Editing a nanobody against MmeI

The starting design is a 113-residue nanobody (VHH) set against a largely helical site on MmeI, a type IIL restriction-modification enzyme from Acinetobacter. The target sequence may be just one domain of the enzyme. Every structure and outcome here is predicted by computation, and none is measured.

Target: MFFQHTSALTKSELEELSNLAFEILSIRENDSSKSLADLYSKATMPNDLRNAHIKLDKYVDSIYQKKSQKQINSDECRLSILSFLYNKMSIEG

Starting design: QVQLQESGGGLVQAGGSLRLSCAASGNSKYINALGWYRQAPGKEREFVAAISRKGNTLYADSVKGRFTISRDNAKNTVYLQMNSLKPEDTAVYYCASPSRSYWGQGTQVTVSS

This is the structural model for those sequences.
Amino acid sequence: MFFQHTSALTKSELEELSNLAFEILSIRENDSSKSLADLYSKATMPNDLRNAHIKLDKYVDSIYQKKSQKQINSDECRLSILSFLYNKMSIEG
Amino acid sequence: QVQLQESGGGLVQAGGSLRLSCAASGNSKYINALGWYRQAPGKEREFVAAISRKGNTLYADSVKGRFTISRDNAKNTVYLQMNSLKPEDTAVYYCASPSRSYWGQGTQVTVSS
Repeated sequence: MFFQHTSALTKSELEELSNLAFEILSIRENDSSKSLADLYSKATMPNDLRNAHIKLDKYVDSIYQKKSQKQINSDECRLSILSFLYNKMSIEG
Repeated sequence: QVQLQESGGGLVQAGGSLRLSCAASGNSKYINALGWYRQAPGKEREFVAAISRKGNTLYADSVKGRFTISRDNAKNTVYLQMNSLKPEDTAVYYCASPSRSYWGQGTQVTVSS
């Protein structure tokens, strides 16, 4: 395992998180004329970006529900998800 | 809307190569990223590879080093070059957006041992 905080997540969960992050990053790069501030402003956020974040949020919620049923510590799960997503999204910039 | 058409599937011996194509049509300005997914009989659909409009790529670990995804934006077409094929790669391959809002019909890839 190469990622310290991903031990609480299965390979399938990591792949899905990667897909959802990749979609968000791809949408952000689509319009070079908009800053990150514009993309994440309530007034100017594109609908496809909003929908991609909703999908990620829903999937993350489903991971929390699944891990709670298996008595996995919720803080450990949250750190694993945040660490993985931070790595994927901050690398792209 | 957007229509995706896969082609290039077929029967190949283990160790062989195939190149899949996915042509996108319709309102293609809204296609930022496209990817390949596959489903073997009795298994869940799994991610294979994706490519952004800018050319950034993502690969499943099981295909890294063997498969290469590319795109030709002028033709609105994404390609999957599959080398060193294994029987485990046998599946129906689907072209799709990463959000999976648009799917193609699928193309069968069969790798014989």

Residues are numbered sequentially along each chain, not by an antibody scheme. The binder's CDR2 gathers around target F22: A50, S52 and L58 all rest on the ring, and L58 also reaches target S18. Binder S52 hydrogen-bonds to target E29, and binder K54 lies against that same glutamate. In CDR1, N32 meets target S26 and N30, while framework F47 covers target N19. In CDR3, P98 sits against target E23, the S99 backbone hydrogen-bonds to target K55, and R100 forms a salt bridge with target E16.

Each edit changes the binder, and each mutant is compared with the parent, the best design up to that point.

1. Problem: What does S52P do in CDR2? Solution: The mutant scores below the parent. Serine touches target F22 and hydrogen-bonds to E29, whereas the proline mutant has no reliable pose from which to read contacts. Proline removes the hydroxyl and constrains the backbone, and either could unsettle the loop.

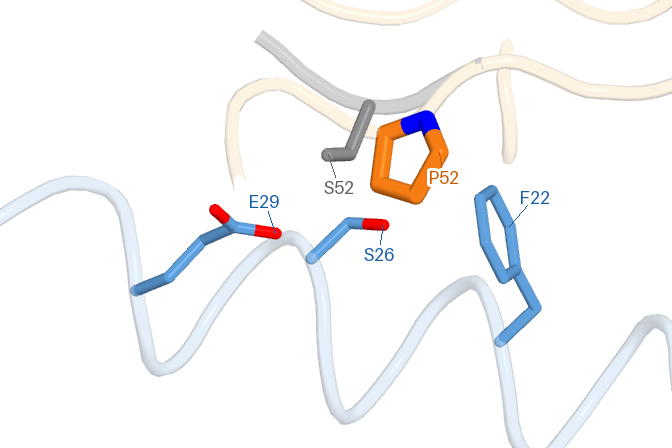
S52P laid onto the parent's pose near target F22, S26 and E29, with the old side chain in gray, the new one in orange and target residues in blue. In every panel, a dashed line is a polar contact in that particular model; a bond that most other predictions lack is treated as absent in the text.

2. Problem: How does an aromatic ring fare there, in S52F? Solution: It scores below the parent, and the complex cannot be modelled with confidence. Phenylalanine cannot reproduce serine's bond to target E29, and its broad, rigid ring may be hard to fit beside target F22.

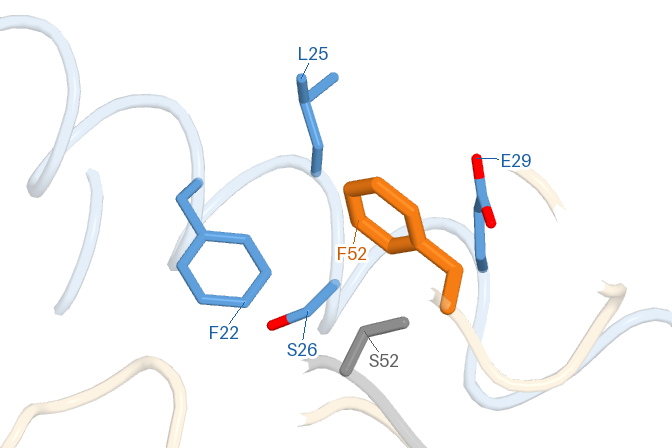
S52F with target F22, L25, S26 and E29.

3. Problem: What follows from L58T, further along CDR2? Solution: This mutant scores below the parent. Leucine lies across target S18 and F22, but with threonine the placement becomes uncertain. The shorter, more polar side chain probably cannot cover the same stretch of helix.

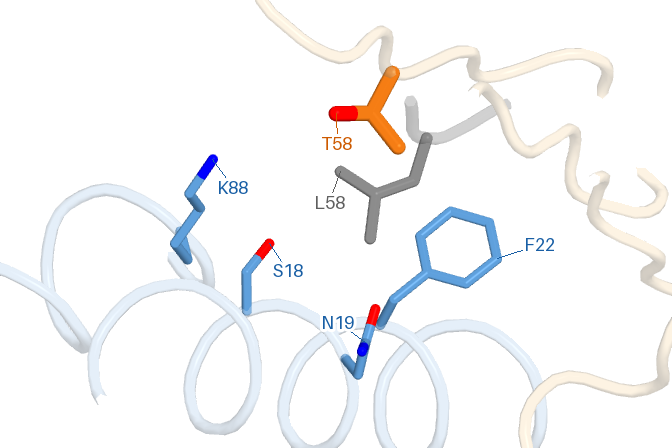
L58T with target S18, N19, F22 and K88.

4. Problem: What happens when S52R introduces a positive charge? Solution: The mutant scores far below the parent. Arginine might seem a natural partner for target E29, yet serine's contacts with F22 and E29 give way to no dependable pose. A long, charged side chain may be poorly accommodated so close to the target's aromatic ring.

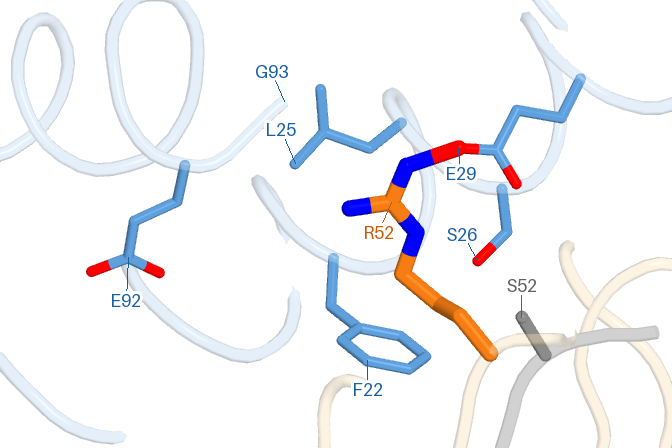
S52R with target F22, L25, S26, E29, E92 and G93.

5. Problem: Does the added methyl group of S52T matter? Solution: The mutant scores level with the parent, which stays. Threonine keeps the contact with target F22 and the hydrogen bond to E29, and also nestles against E29. Its hydroxyl appears to do the same job as serine's.

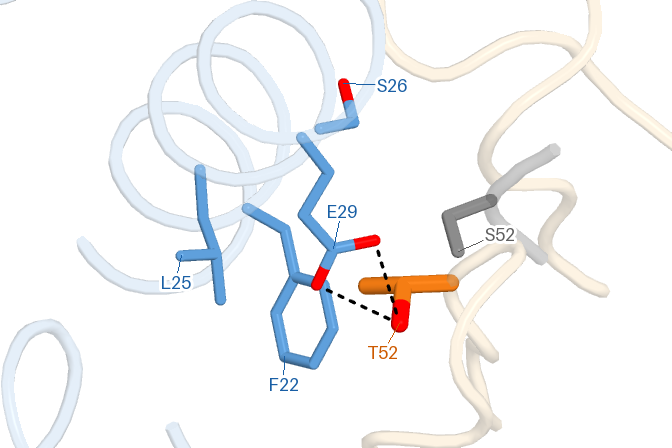
S52T with target F22, L25, S26 and E29.

6. Problem: How does T57M, in CDR2, compare? Solution: It scores about even with the parent and is not kept. Threonine and methionine both merely graze target F22, although binder A33 now settles against that ring. Position 57 seems too peripheral for a longer hydrophobic side chain to count.

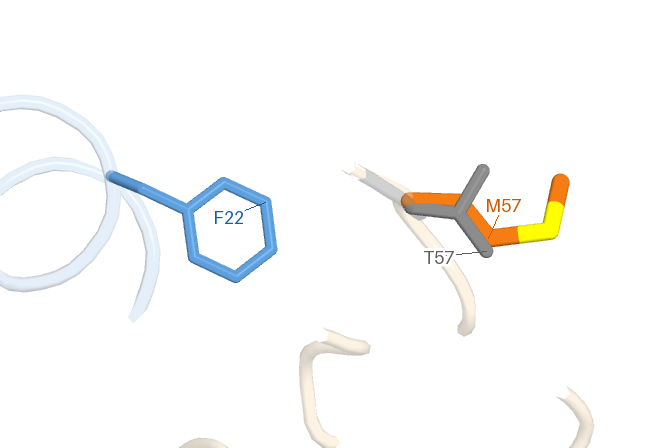
T57M with target F22.

7. Problem: What is the effect of I51R, also in CDR2? Solution: The edit scores below the parent. Old and new residues hardly reach target F22, so the contacts do not explain the drop. Isoleucine here usually points into the nanobody's core, where a charge could disturb the loop's support.

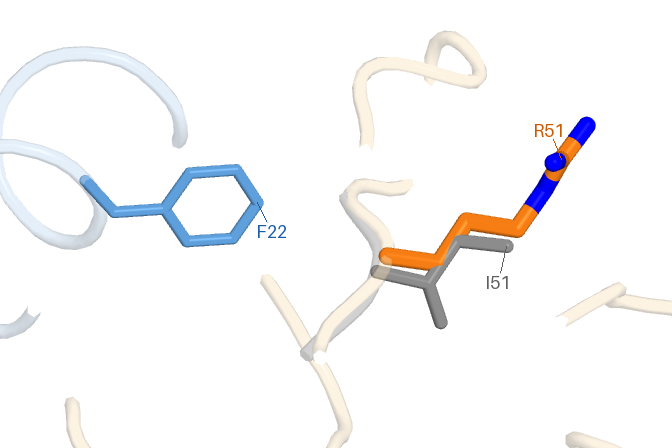
I51R with target F22.

8. Problem: What does a hydroxyl do in CDR1, with A33S? Solution: The mutant scores much the same as the parent and is set aside. Alanine only brushes target F22 and S26, while serine hydrogen-bonds to S26. The new bond may simply repay the cost of taking a polar group out of water.

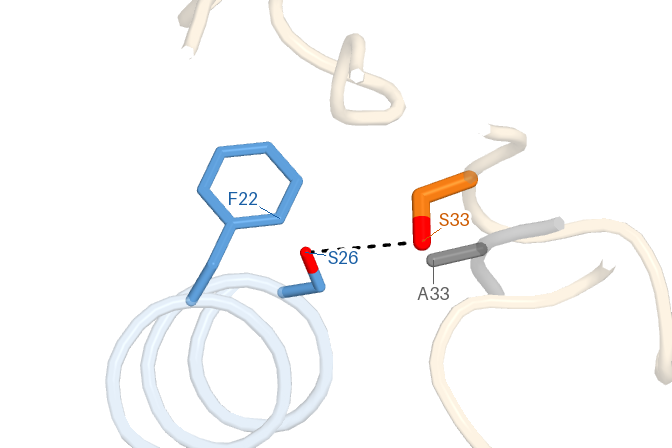
A33S with target F22 and S26.

9. Problem: How does lysine behave in S52K? Solution: It scores far below the parent. No trustworthy pose replaces the one in which serine meets target F22 and E29. Together with arginine, this suggests that position 52 is unsuited to long cationic side chains, despite the nearby acid.

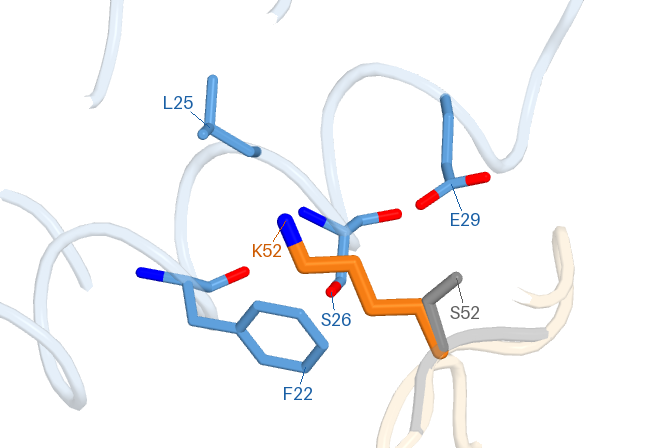
S52K laid onto the parent's pose, with target F22, L25, S26 and E29.

10. Problem: What comes of N32Y in CDR1? Solution: The mutant scores above the parent and takes its place. Tyrosine keeps asparagine's contacts with target S26 and N30, extends to I27 and D48, and hydrogen-bonds to D48. Binder P98 loses its close fit with target E23. The gain plausibly comes from a ring that covers more helix, including hydrophobic I27, while offering a polar tip.

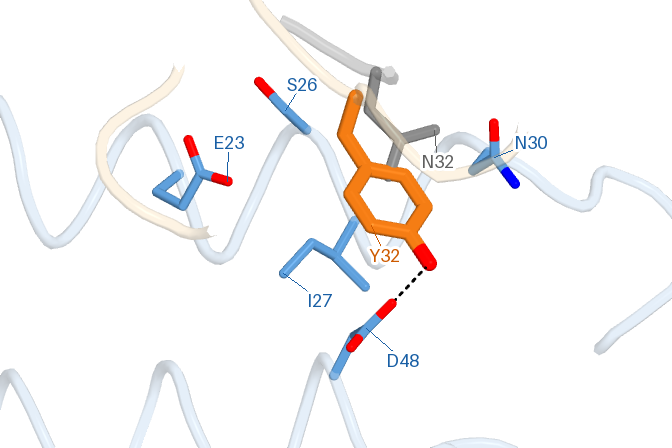
N32Y with target E23, S26, I27, N30 and D48.

11. Problem: With N32Y carried forward, how does S52L fare? Solution: It scores on a par with the parent and is not adopted. Leucine gives up serine's hydrogen bond to target E29 and packs against F22, L25, S26, E29 and M89 as the pose shifts. Binder Y37 meets target N19, and the binder's R53 backbone bonds to E29. However, binder Y32 leaves target S26, I27 and N30, and binder E46 approaches the like-charged target E15. These gains and losses appear to cancel, so a larger hydrophobic residue can be tolerated here, at least with this parent and a rearranged interface.

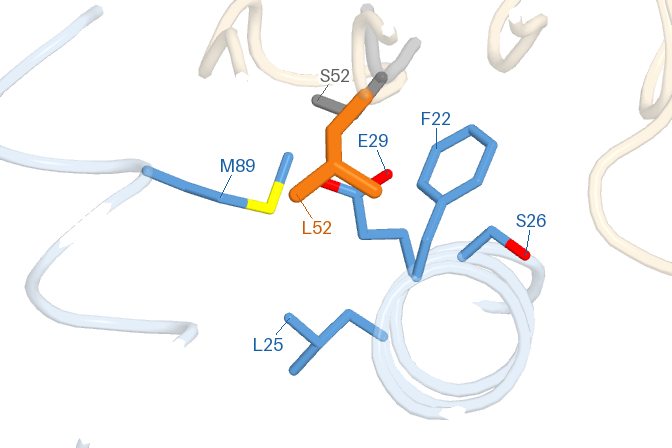
S52L with target F22, L25, S26, E29 and M89, the parent laid onto the mutant's pose.

12. Problem: What does S99N do in CDR3? Solution: This mutant scores above the parent and becomes the new one. In the outgoing parent, serine lies against target E23 and hydrogen-bonds to it, whereas asparagine only skims E23 and K55. Binder Y32 also loses its bond and packing with target D48. The contacts do not account for the improvement, though they suggest that the D48 bond is dispensable.

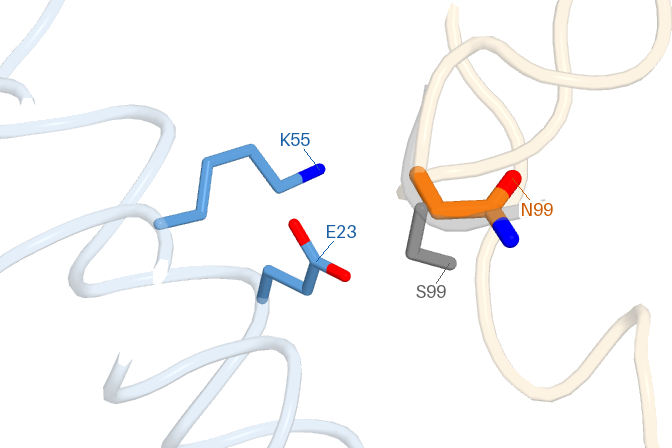
S99N with target E23 and K55.

13. Problem: On the parent with N32Y and S99N, does A50S change anything? Solution: The mutant scores no differently to speak of, and alanine stays. Both residues rest on target F22, and the hydroxyl finds no new partner on the target. Either small side chain seems to fit against the ring.

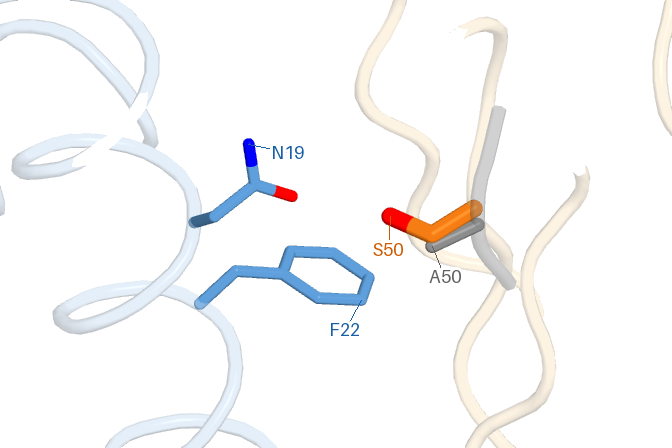
A50S with target N19 and F22.

14. Problem: What results from P98G in CDR3? Solution: It scores above the parent and is carried forward. Proline and glycine each make only glancing contact with target E23, so direct contacts offer no explanation. Removing proline's backbone constraint may let the short loop settle more comfortably.

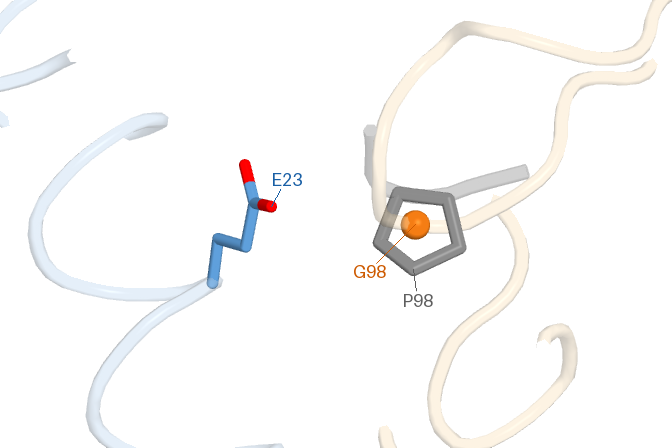
P98G with target E23.

15. Problem: How does L58R compare with this parent? Solution: The two score about equally, and leucine is retained. Arginine preserves leucine's packing on target S18, N19 and F22 and adds a hydrogen bond to N19, which binder F47 no longer covers. Binder Y32 switches from target E23 to D48, and binder A33 closes on target F22. Arginine's long aliphatic stem probably supplies the reach that threonine lacks.

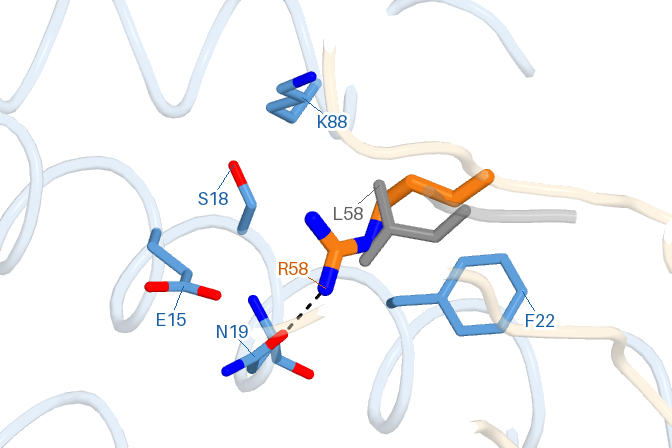
L58R with target E15, S18, N19, F22 and K88.

16. Problem: What does G98T do in CDR3? Solution: The mutant scores level with the parent, so glycine remains. Glycine scarcely meets target E23, while threonine hydrogen-bonds to it. Binder Y32 trades its bond and packing with E23 for target D48, and binder A33 moves against target F22. E23 thus seems merely to change partners. Threonine's parity suggests that the earlier gain comes from losing proline more than from glycine itself.

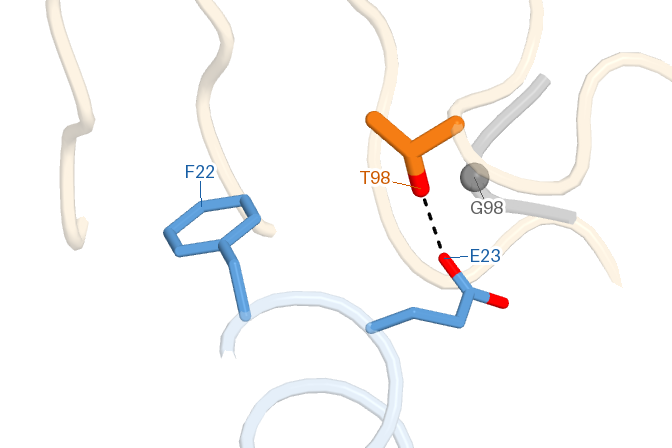
G98T with target F22 and E23.

The best design combines N32Y, P98G and S99N. It scores far above the starting design, and its predicted interface is moderately confident.

Final design: QVQLQESGGGLVQAGGSLRLSCAASGNSKYIYALGWYRQAPGKEREFVAAISRKGNTLYADSVKGRFTISRDNAKNTVYLQMNSLKPEDTAVYYCASGNRSYWGQGTQVTVSS

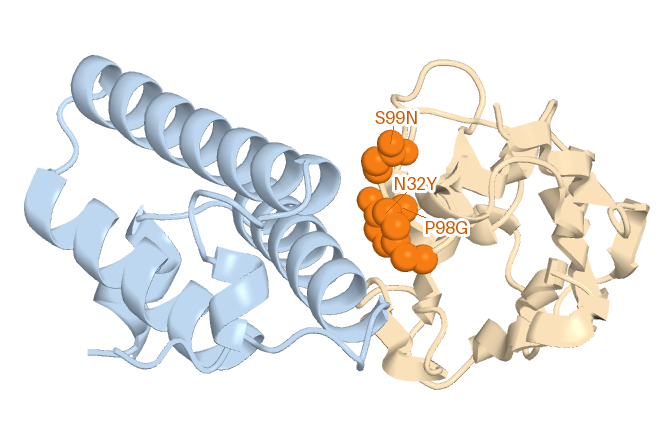
The whole final complex, with the target in pale blue, the binder in pale orange and the side chains changed by N32Y, P98G and S99N as orange spheres.

The predictions favor a binder that covers the target helix from E15 to N30. Tyrosine suits binder position 32, lying over target E23, S26, I27 and N30 and bonding to E23. Around target F22, they favor a small residue at binder position 50 and one with reach at 58, leucine or arginine. Framework F47 continues the cover over target E15 and N19. Serine or threonine at binder position 52 supplies a hydrogen bond to target E29, while leucine only breaks even in a shifted pose. In the final model, binder K54 and N56 also meet E29, and binder R53 bonds to target N30.

In CDR3, the predictions favor glycine or threonine at 98 and asparagine at 99, whose backbone bonds to target K55 in the final model. Binder R100 keeps its salt bridge with target E16, though it lies near the like-charged K55 and no mutant tests it.

The predictions disfavor lysine and arginine at binder position 52 most strongly, and also proline or phenylalanine there, arginine at 51, threonine at 58 and proline at 98. An added hydrogen bond, as at 33, 58 or 98, is not in itself enough to improve predicted binding.